Side chains at the interface of a minibinder and a cyclic nucleotide-binding protein

The starting design was a 92-residue minibinder that laid its first and fourth helices against a largely helical face of a cyclic nucleotide-binding protein from Pseudomonadota. All structures and binding outcomes here were predicted by computer, and none was measured experimentally.

Target sequence: MSERFDFTKMFRGDEEVRALKAGDVLFREGDPGDLMYVVKSGDMEIMVRNHVLEQAGPGCIVGELALVDNSPRSATVTAVTDCEVIPIDRRGFTFMIQNTPFFALHVMGVLADRLRGMNVRPLAD

Starting binder sequence: SKKPTLSHLDIDIELAKKFLKIKTLKELQKFHEKLMKYLYKVADEKTLKFINKFEKKFKRDVKIVSFEKLKSQLFDFIFEIFLIFTKQVKFQ

Structure prediction before any mutation:
Amino acid sequence: MSERFDFTKMFRGDEEVRALKAGDVLFREGDPGDLMYVVKSGDMEIMVRNHVLEQAGPGCIVGELALVDNSPRSATVTAVTDCEVIPIDRRGFTFMIQNTPFFALHVMGVLADRLRGMNVRPLAD
Amino acid sequence: SKKPTLSHLDIDIELAKKFLKIKTLKELQKFHEKLMKYLYKVADEKTLKFINKFEKKFKRDVKIVSFEKLKSQLFDFIFEIFLIFTKQVKFQ
């Protein structure tokens, strides 16, 4: 729990980057979407039903549940500071797993931890 | 019917961690046996169909493909099982 895998280490710095300004929403709970993202710089917030589930800084991933199914986004991800993110589609994810199985292990950990956070902390809505 | 829990996701991750340390065919075959025993206890009927399909392929391939390819196939299978369990846990 105290050490997190830095997913930016999978990239050499020439990848396509999406810039966000503080306050921008990357995606909202209920949106369609099939991309996951690596946070290259800045800090993001992951919210479920208006409650902060997690903070995501450089090296973290968000939107990873797109790997599981085509369900609408289960969380809202908002830039807390100016951010840069690397979008990853299913093809890019498959490539990364094939070349670095260790990457898959870290994605598994993120998925399990975030699902646990949702189940342990019922929303007070 | 059977449904995986969050604890089973943790078990899958620990199995994947142990898997990455395997270096010989003998270790791989022993791991495969333990994996199947675990999965048959946890998996529902739909997931068992997927597992049995893989089992047939693995038993055939053990005789004809390289260790590294066989290891890669088994890891892909572990990851796919984890995703199936994650989906089942998500919709509980």

On binder helix 1, L6 rested against target L115, R116 and N119, and D10 formed a salt bridge with target R116. Binder I13 and A16 met target M108, while K17 and L20 covered the area around target L105. On helix 4, F75, F79, F82, L83 and T86 followed a nonpolar stretch of the target that included P101, A104, M108, L111, V68 and L115. Binder K87 and K90 lay beside target D69, with K90 forming a salt bridge.

The first variant, S72K, was expected to enhance affinity. On helix 4, serine had made no lasting contact, whereas the longer lysine hydrogen-bonded to the backbone of target Q98. Binder K90 also gained packing against target L65. The added reach may have helped, and this variant became the current lead.

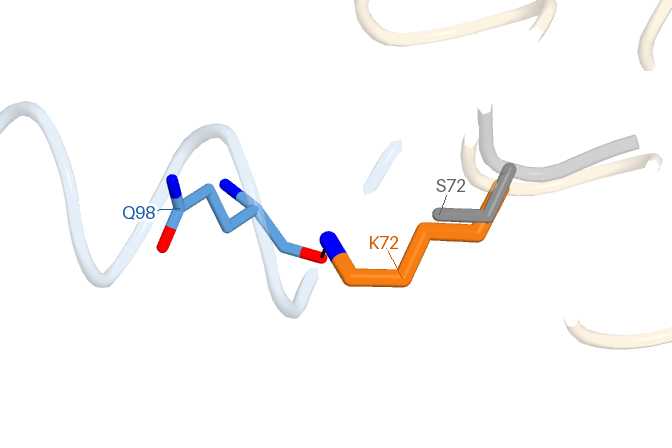
S72K beside target Q98, with the old side chain in gray, the new one in orange and target residues in blue. In every panel, a dashed line is a polar contact in that particular model; a bond that most other predictions lack is treated as absent in the text.

With L83F, predicted binding was much weaker. Leucine on helix 4 had rested on target V68, but the variant could not be placed reliably on the target. The rigid ring may have fitted poorly among the existing neighbours, and leucine stayed.

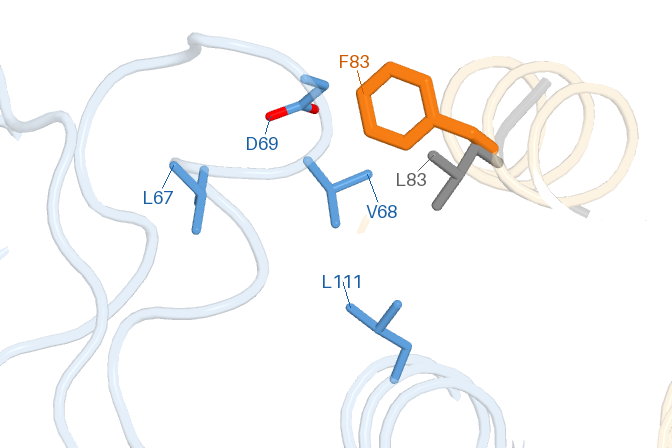
L83F overlaid on the earlier pose, with target L67, V68, D69 and L111.

A16M made the modelled interaction far weaker and was dropped. Alanine on helix 1 had sat against target M108, and methionine gave no dependable binding arrangement. A long side chain probably lacked room there.

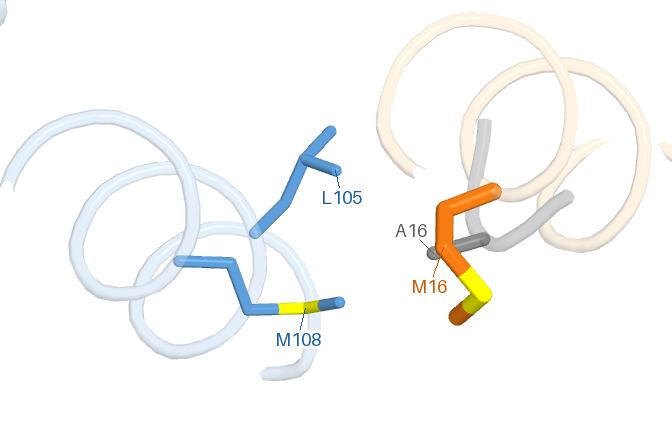
A16M overlaid on the earlier pose, with target L105 and M108.

D76N left predicted binding about the same and was not kept. Both side chains only grazed target Q98 from helix 4, so the charge seemed unimportant. Binder K72 lost its hydrogen bond to Q98, suggesting that this bond alone did not explain the benefit of lysine.

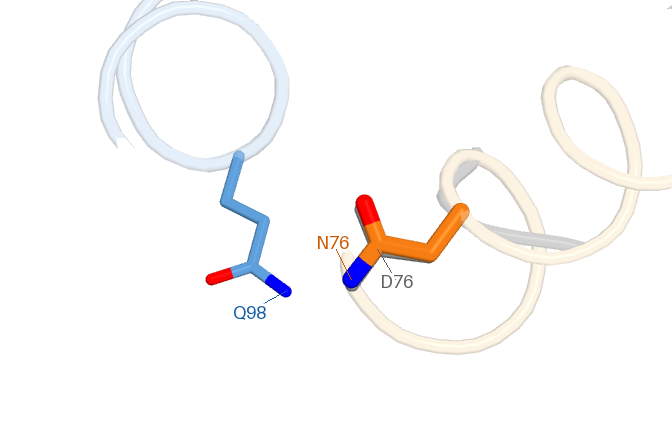
D76N beside target Q98.

L6T/K17R/F75I was expected to reduce affinity sharply. In the current lead, these binder positions had packed around target L115, L105 and P101, respectively. The variant had no trustworthy pose and was rejected, with no way to assign the loss to one mutation.

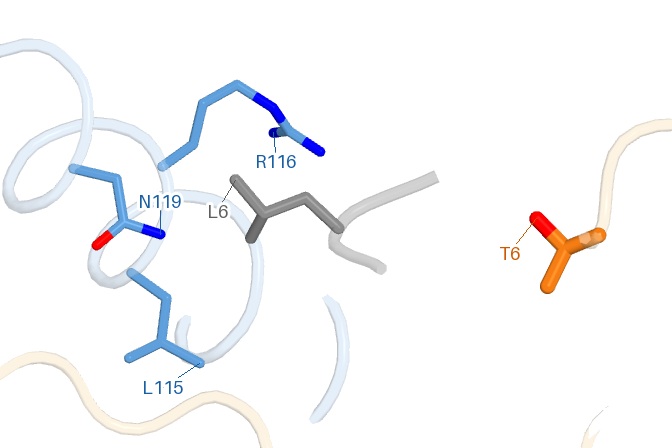
L6T superimposed on the earlier pose, near target L115, R116 and N119.

For K17V/K72T/F75W, the modelled interaction got much weaker. Short, branched residues replaced the lysines that had reached target L105 and Q98, and a larger ring replaced the phenylalanine on target P101 and A104. Lost reach or crowding could have contributed, but the placement was too uncertain to tell. The current lead stood.

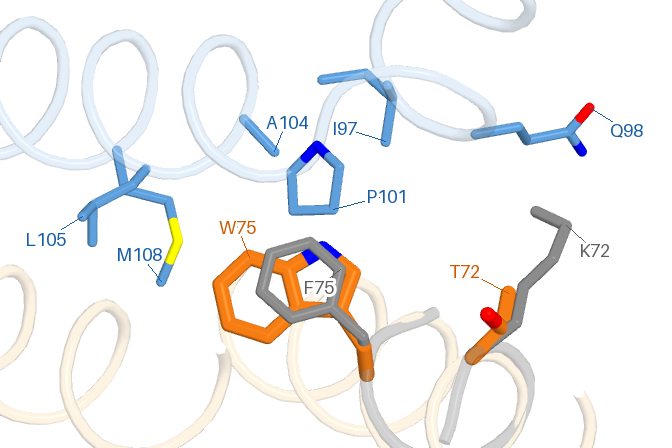
F75W and K72T superimposed on the earlier pose, near target Q98, P101, A104 and L105.

L6I/D10H/F75V gave far weaker predicted binding and was set aside. Histidine removed the negative charge that had paired with target R116, valine shrank the side chain facing target P101, and isoleucine changed the branching beside target L115. No reliable complex emerged, and these effects could not be separated.

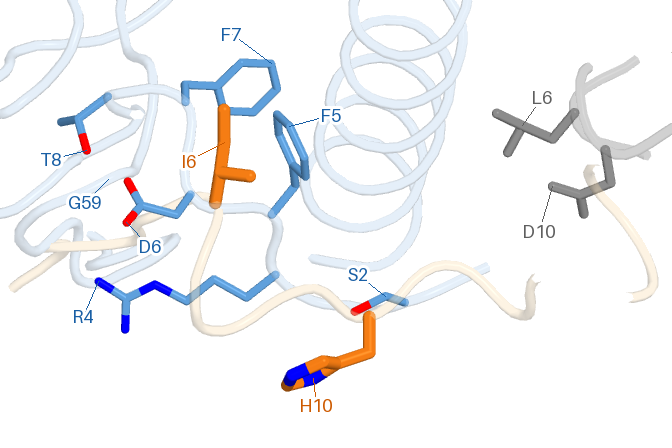
L6I and D10H overlaid on the earlier pose, with target residues including R4, F5, D6 and F7.

After I81M, the modelled interaction was essentially unchanged. Neither residue at this helix 4 position steadily touched the target. Binder L83 and K90 lost their packing on target V68 and L65 without evident cost, and isoleucine was retained.

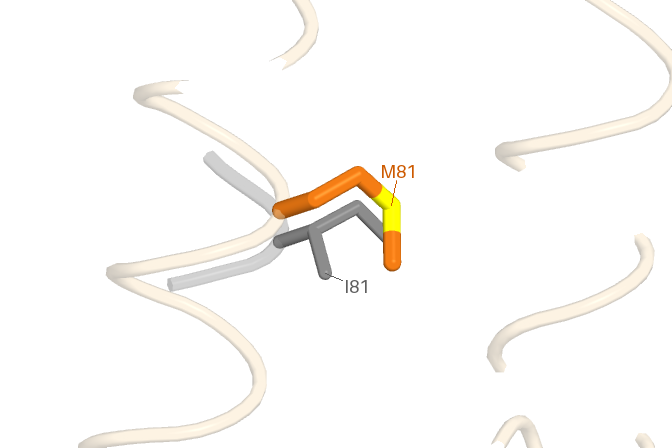
I81M, with no target residue near enough to show.

F79Y was expected to reduce affinity greatly and was discarded. Phenylalanine on helix 4 had nestled among target I97, A104 and M108, while the tyrosine variant found no convincing pose. Tyrosine adds only a hydroxyl, but holding it on a rigid ring in this nonpolar patch may have been costly.

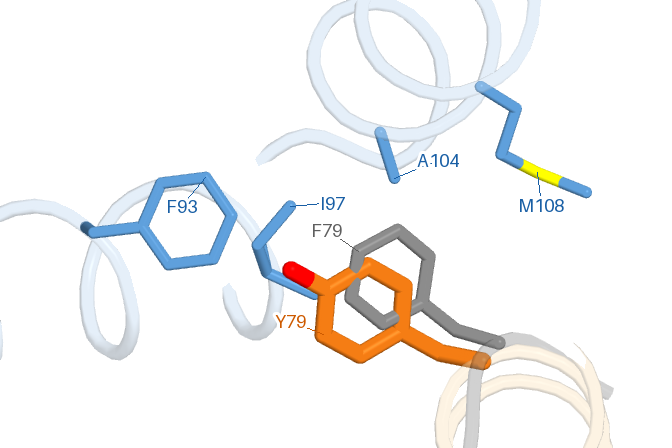
F79Y laid over the earlier pose, among target F93, I97, A104 and M108.

With H8N/D12L/F91N, predicted binding was stronger. Binder positions 8 and 91 had no persistent target contact before or after, and position 12 only brushed target M108 in either form. Elsewhere, binder T86 gained contact with target V68. Removing a charge near methionine might have helped, but no mutation was tested alone. All three entered the current lead.

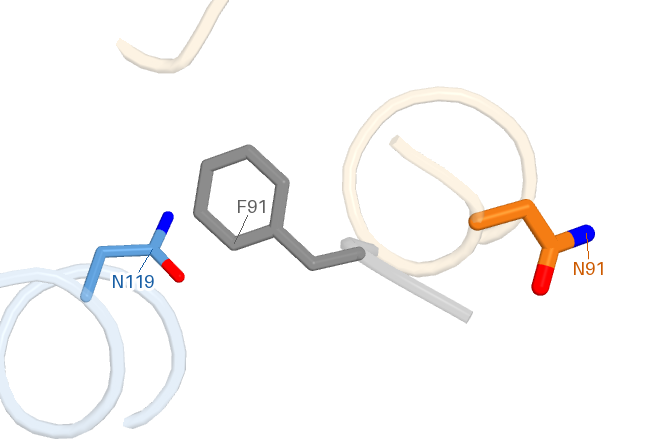
F91N near target N119.

K17S made the modelled interaction much weaker. Lysine had lain against target L105, which serine scarcely reached. On the binder's helix 4, T86 and K87 lost packing on target V68 and D69, and K90 lost a hydrogen bond that the current lead made to target S71. Lysine's long carbon chain probably served as a packing surface, and it was kept.

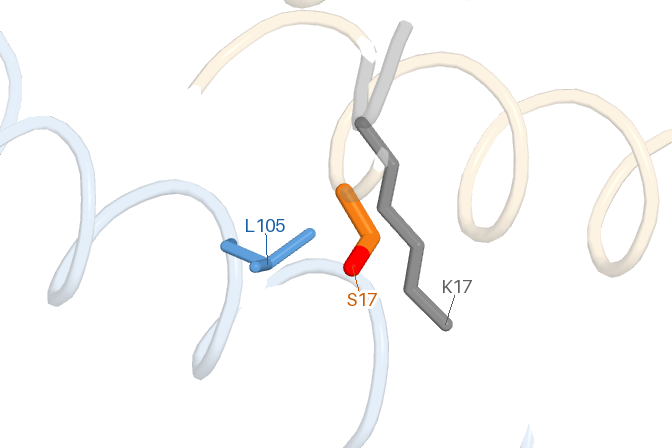
K17S beside target L105.

L15A/V62A/T86F was expected to enhance affinity. Threonine had touched target V68 and L115, and phenylalanine kept those contacts while extending to L65 and L111. Binder V89 also settled against target L115. Positions 15 and 62, on binder helices 1 and 3, made no steady target contact in either form. Better filling of the nonpolar patch by F86 was a plausible explanation, though it was not isolated. This variant became the current lead.

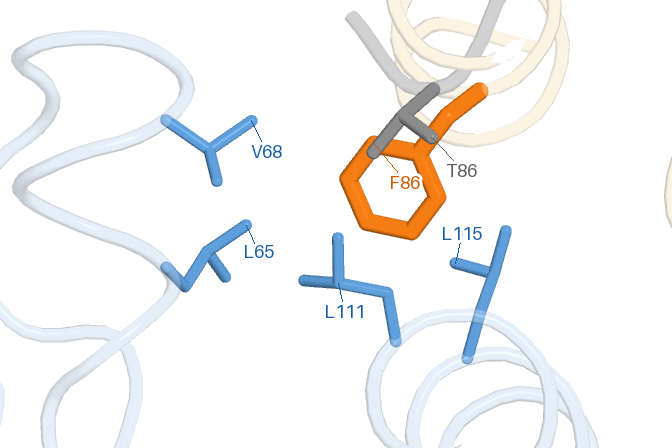
T86F among target L65, V68, L111 and L115.

I13H/F79K/L83Y left predicted binding roughly level. Binder H13 kept the contact with target M108, added L105 and G109, and hydrogen-bonded to the L105 backbone. Binder K79 still packed against target A104 and M108 and bonded to the I97 backbone, while Y83 reached target I97 and L111 as well as V68. Binder K90 regained its bond to target S71 but left L65, and K72 lost its bond to target Q98. A flexible residue at 79 may have made room for a ring at 83, which would reconcile this result with L83F. The variant was not adopted.

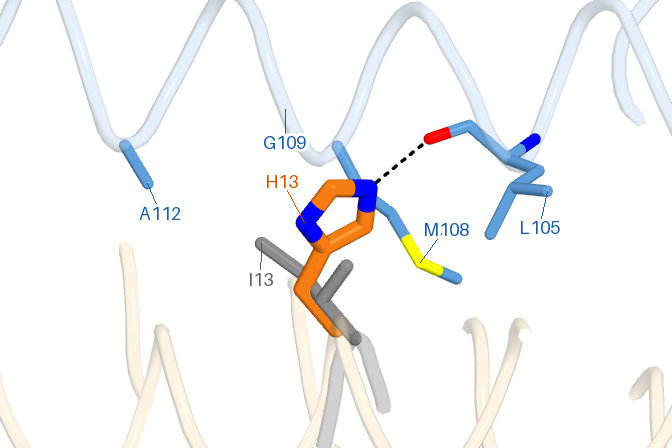
I13H with target L105, M108, G109 and A112.

For L12A/A16I/F79Y, predicted binding was far weaker. Binder A12 no longer brushed target M108, I16 pressed on target L105 and M108 where alanine had only skimmed them in the current lead, and Y79 kept phenylalanine's partners. However, binder L20 lost target L105, and both L83 and F86 lost target V68. Extra bulk at 16 or 79 may have shifted the helices, in keeping with A16M and F79Y alone. None of these mutations was kept.

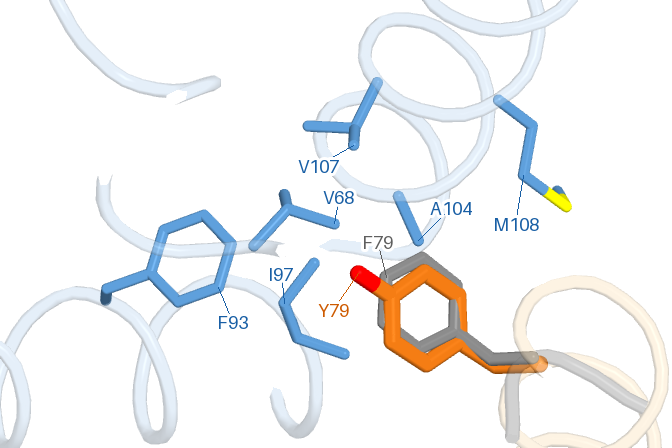
F79Y with target V68, F93, I97, A104, V107 and M108.

L9E/D10S/F75Q was expected to reduce affinity substantially and was rejected. Binder position 9 remained at the fringe of target L115, but S10 gave up the salt bridge to target R116, and Q75 held target P101 while losing A104. Binder F86 and K90 also came away from target V68 and L115, respectively. Losses of charge pairing and nonpolar packing may both have mattered.

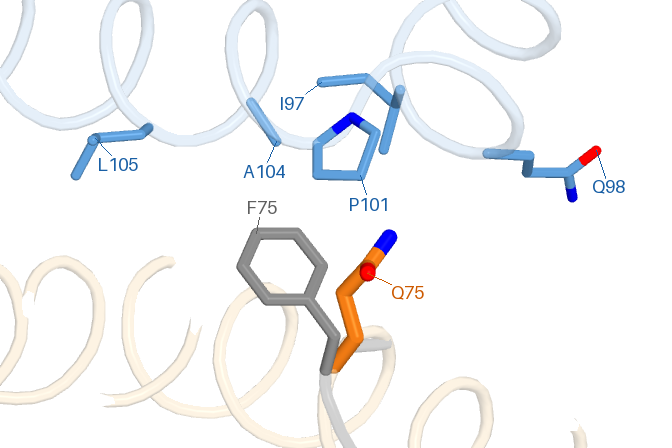
F75Q with target I97, Q98, P101, A104 and L105.

P4A/K41E/L48I made no appreciable difference to the modelled interaction. These binder positions, in a loop, helix 2 and helix 3, had no sustained target contact with either set of side chains. The current lead was unchanged.

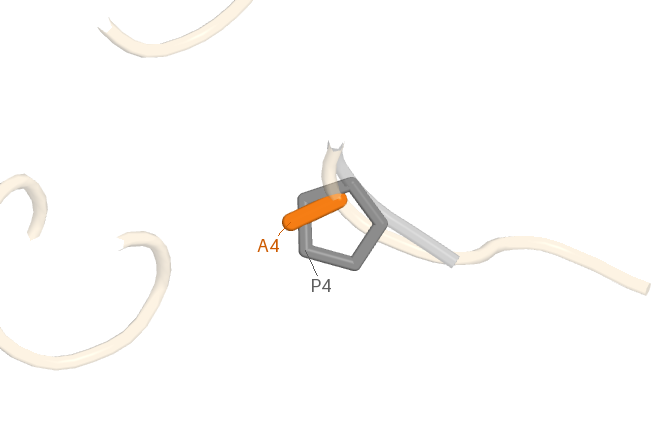
P4A, with no target residue close enough to draw.

The best design overall was the L15A/V62A/T86F variant, which also carried S72K and H8N/D12L/F91N. Its predicted binding was far stronger than that of the starting design, and its interface was modelled with confidence.

Final binder sequence: SKKPTLSNLDILIEAAKKFLKIKTLKELQKFHEKLMKYLYKVADEKTLKFINKFEKKFKRDAKIVSFEKLKKQLFDFIFEIFLIFFKQVKNQ

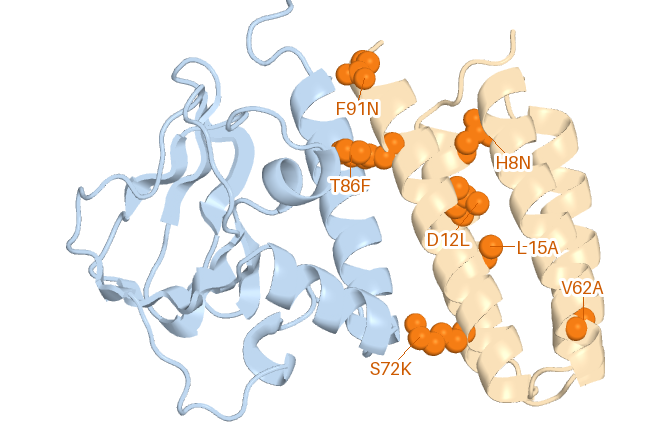
The final complex, with the target in pale blue, the binder in pale orange and side chains that differ from the start as orange spheres.

Taken together, the predictions favored nonpolar packing from binder helix 4: F75 on target P101 and A104, F79 and F82 around target M108, and a large hydrophobic residue such as F86 among target L65, V68, L111 and L115. On helix 1, the preferred design kept aliphatic L6, I13 and L20, a small residue at 16, and a long side chain at 17 to reach target L105. Around this core, it paired binder D10 with target R116 and binder K90 with target D69, and placed lysine at 72 near target Q98.

The predictions disfavored bulk at binder position 16, serine at 17, tyrosine at 79 and phenylalanine alone at 83. Every variant that replaced binder L6, D10 or F75 also fared much worse, although always alongside other mutations. Polar groups at 13, 79 and 83 were tolerated together, in a variant that preserved packing and found backbone hydrogen bonds, but they offered no predicted advantage over the nonpolar residues.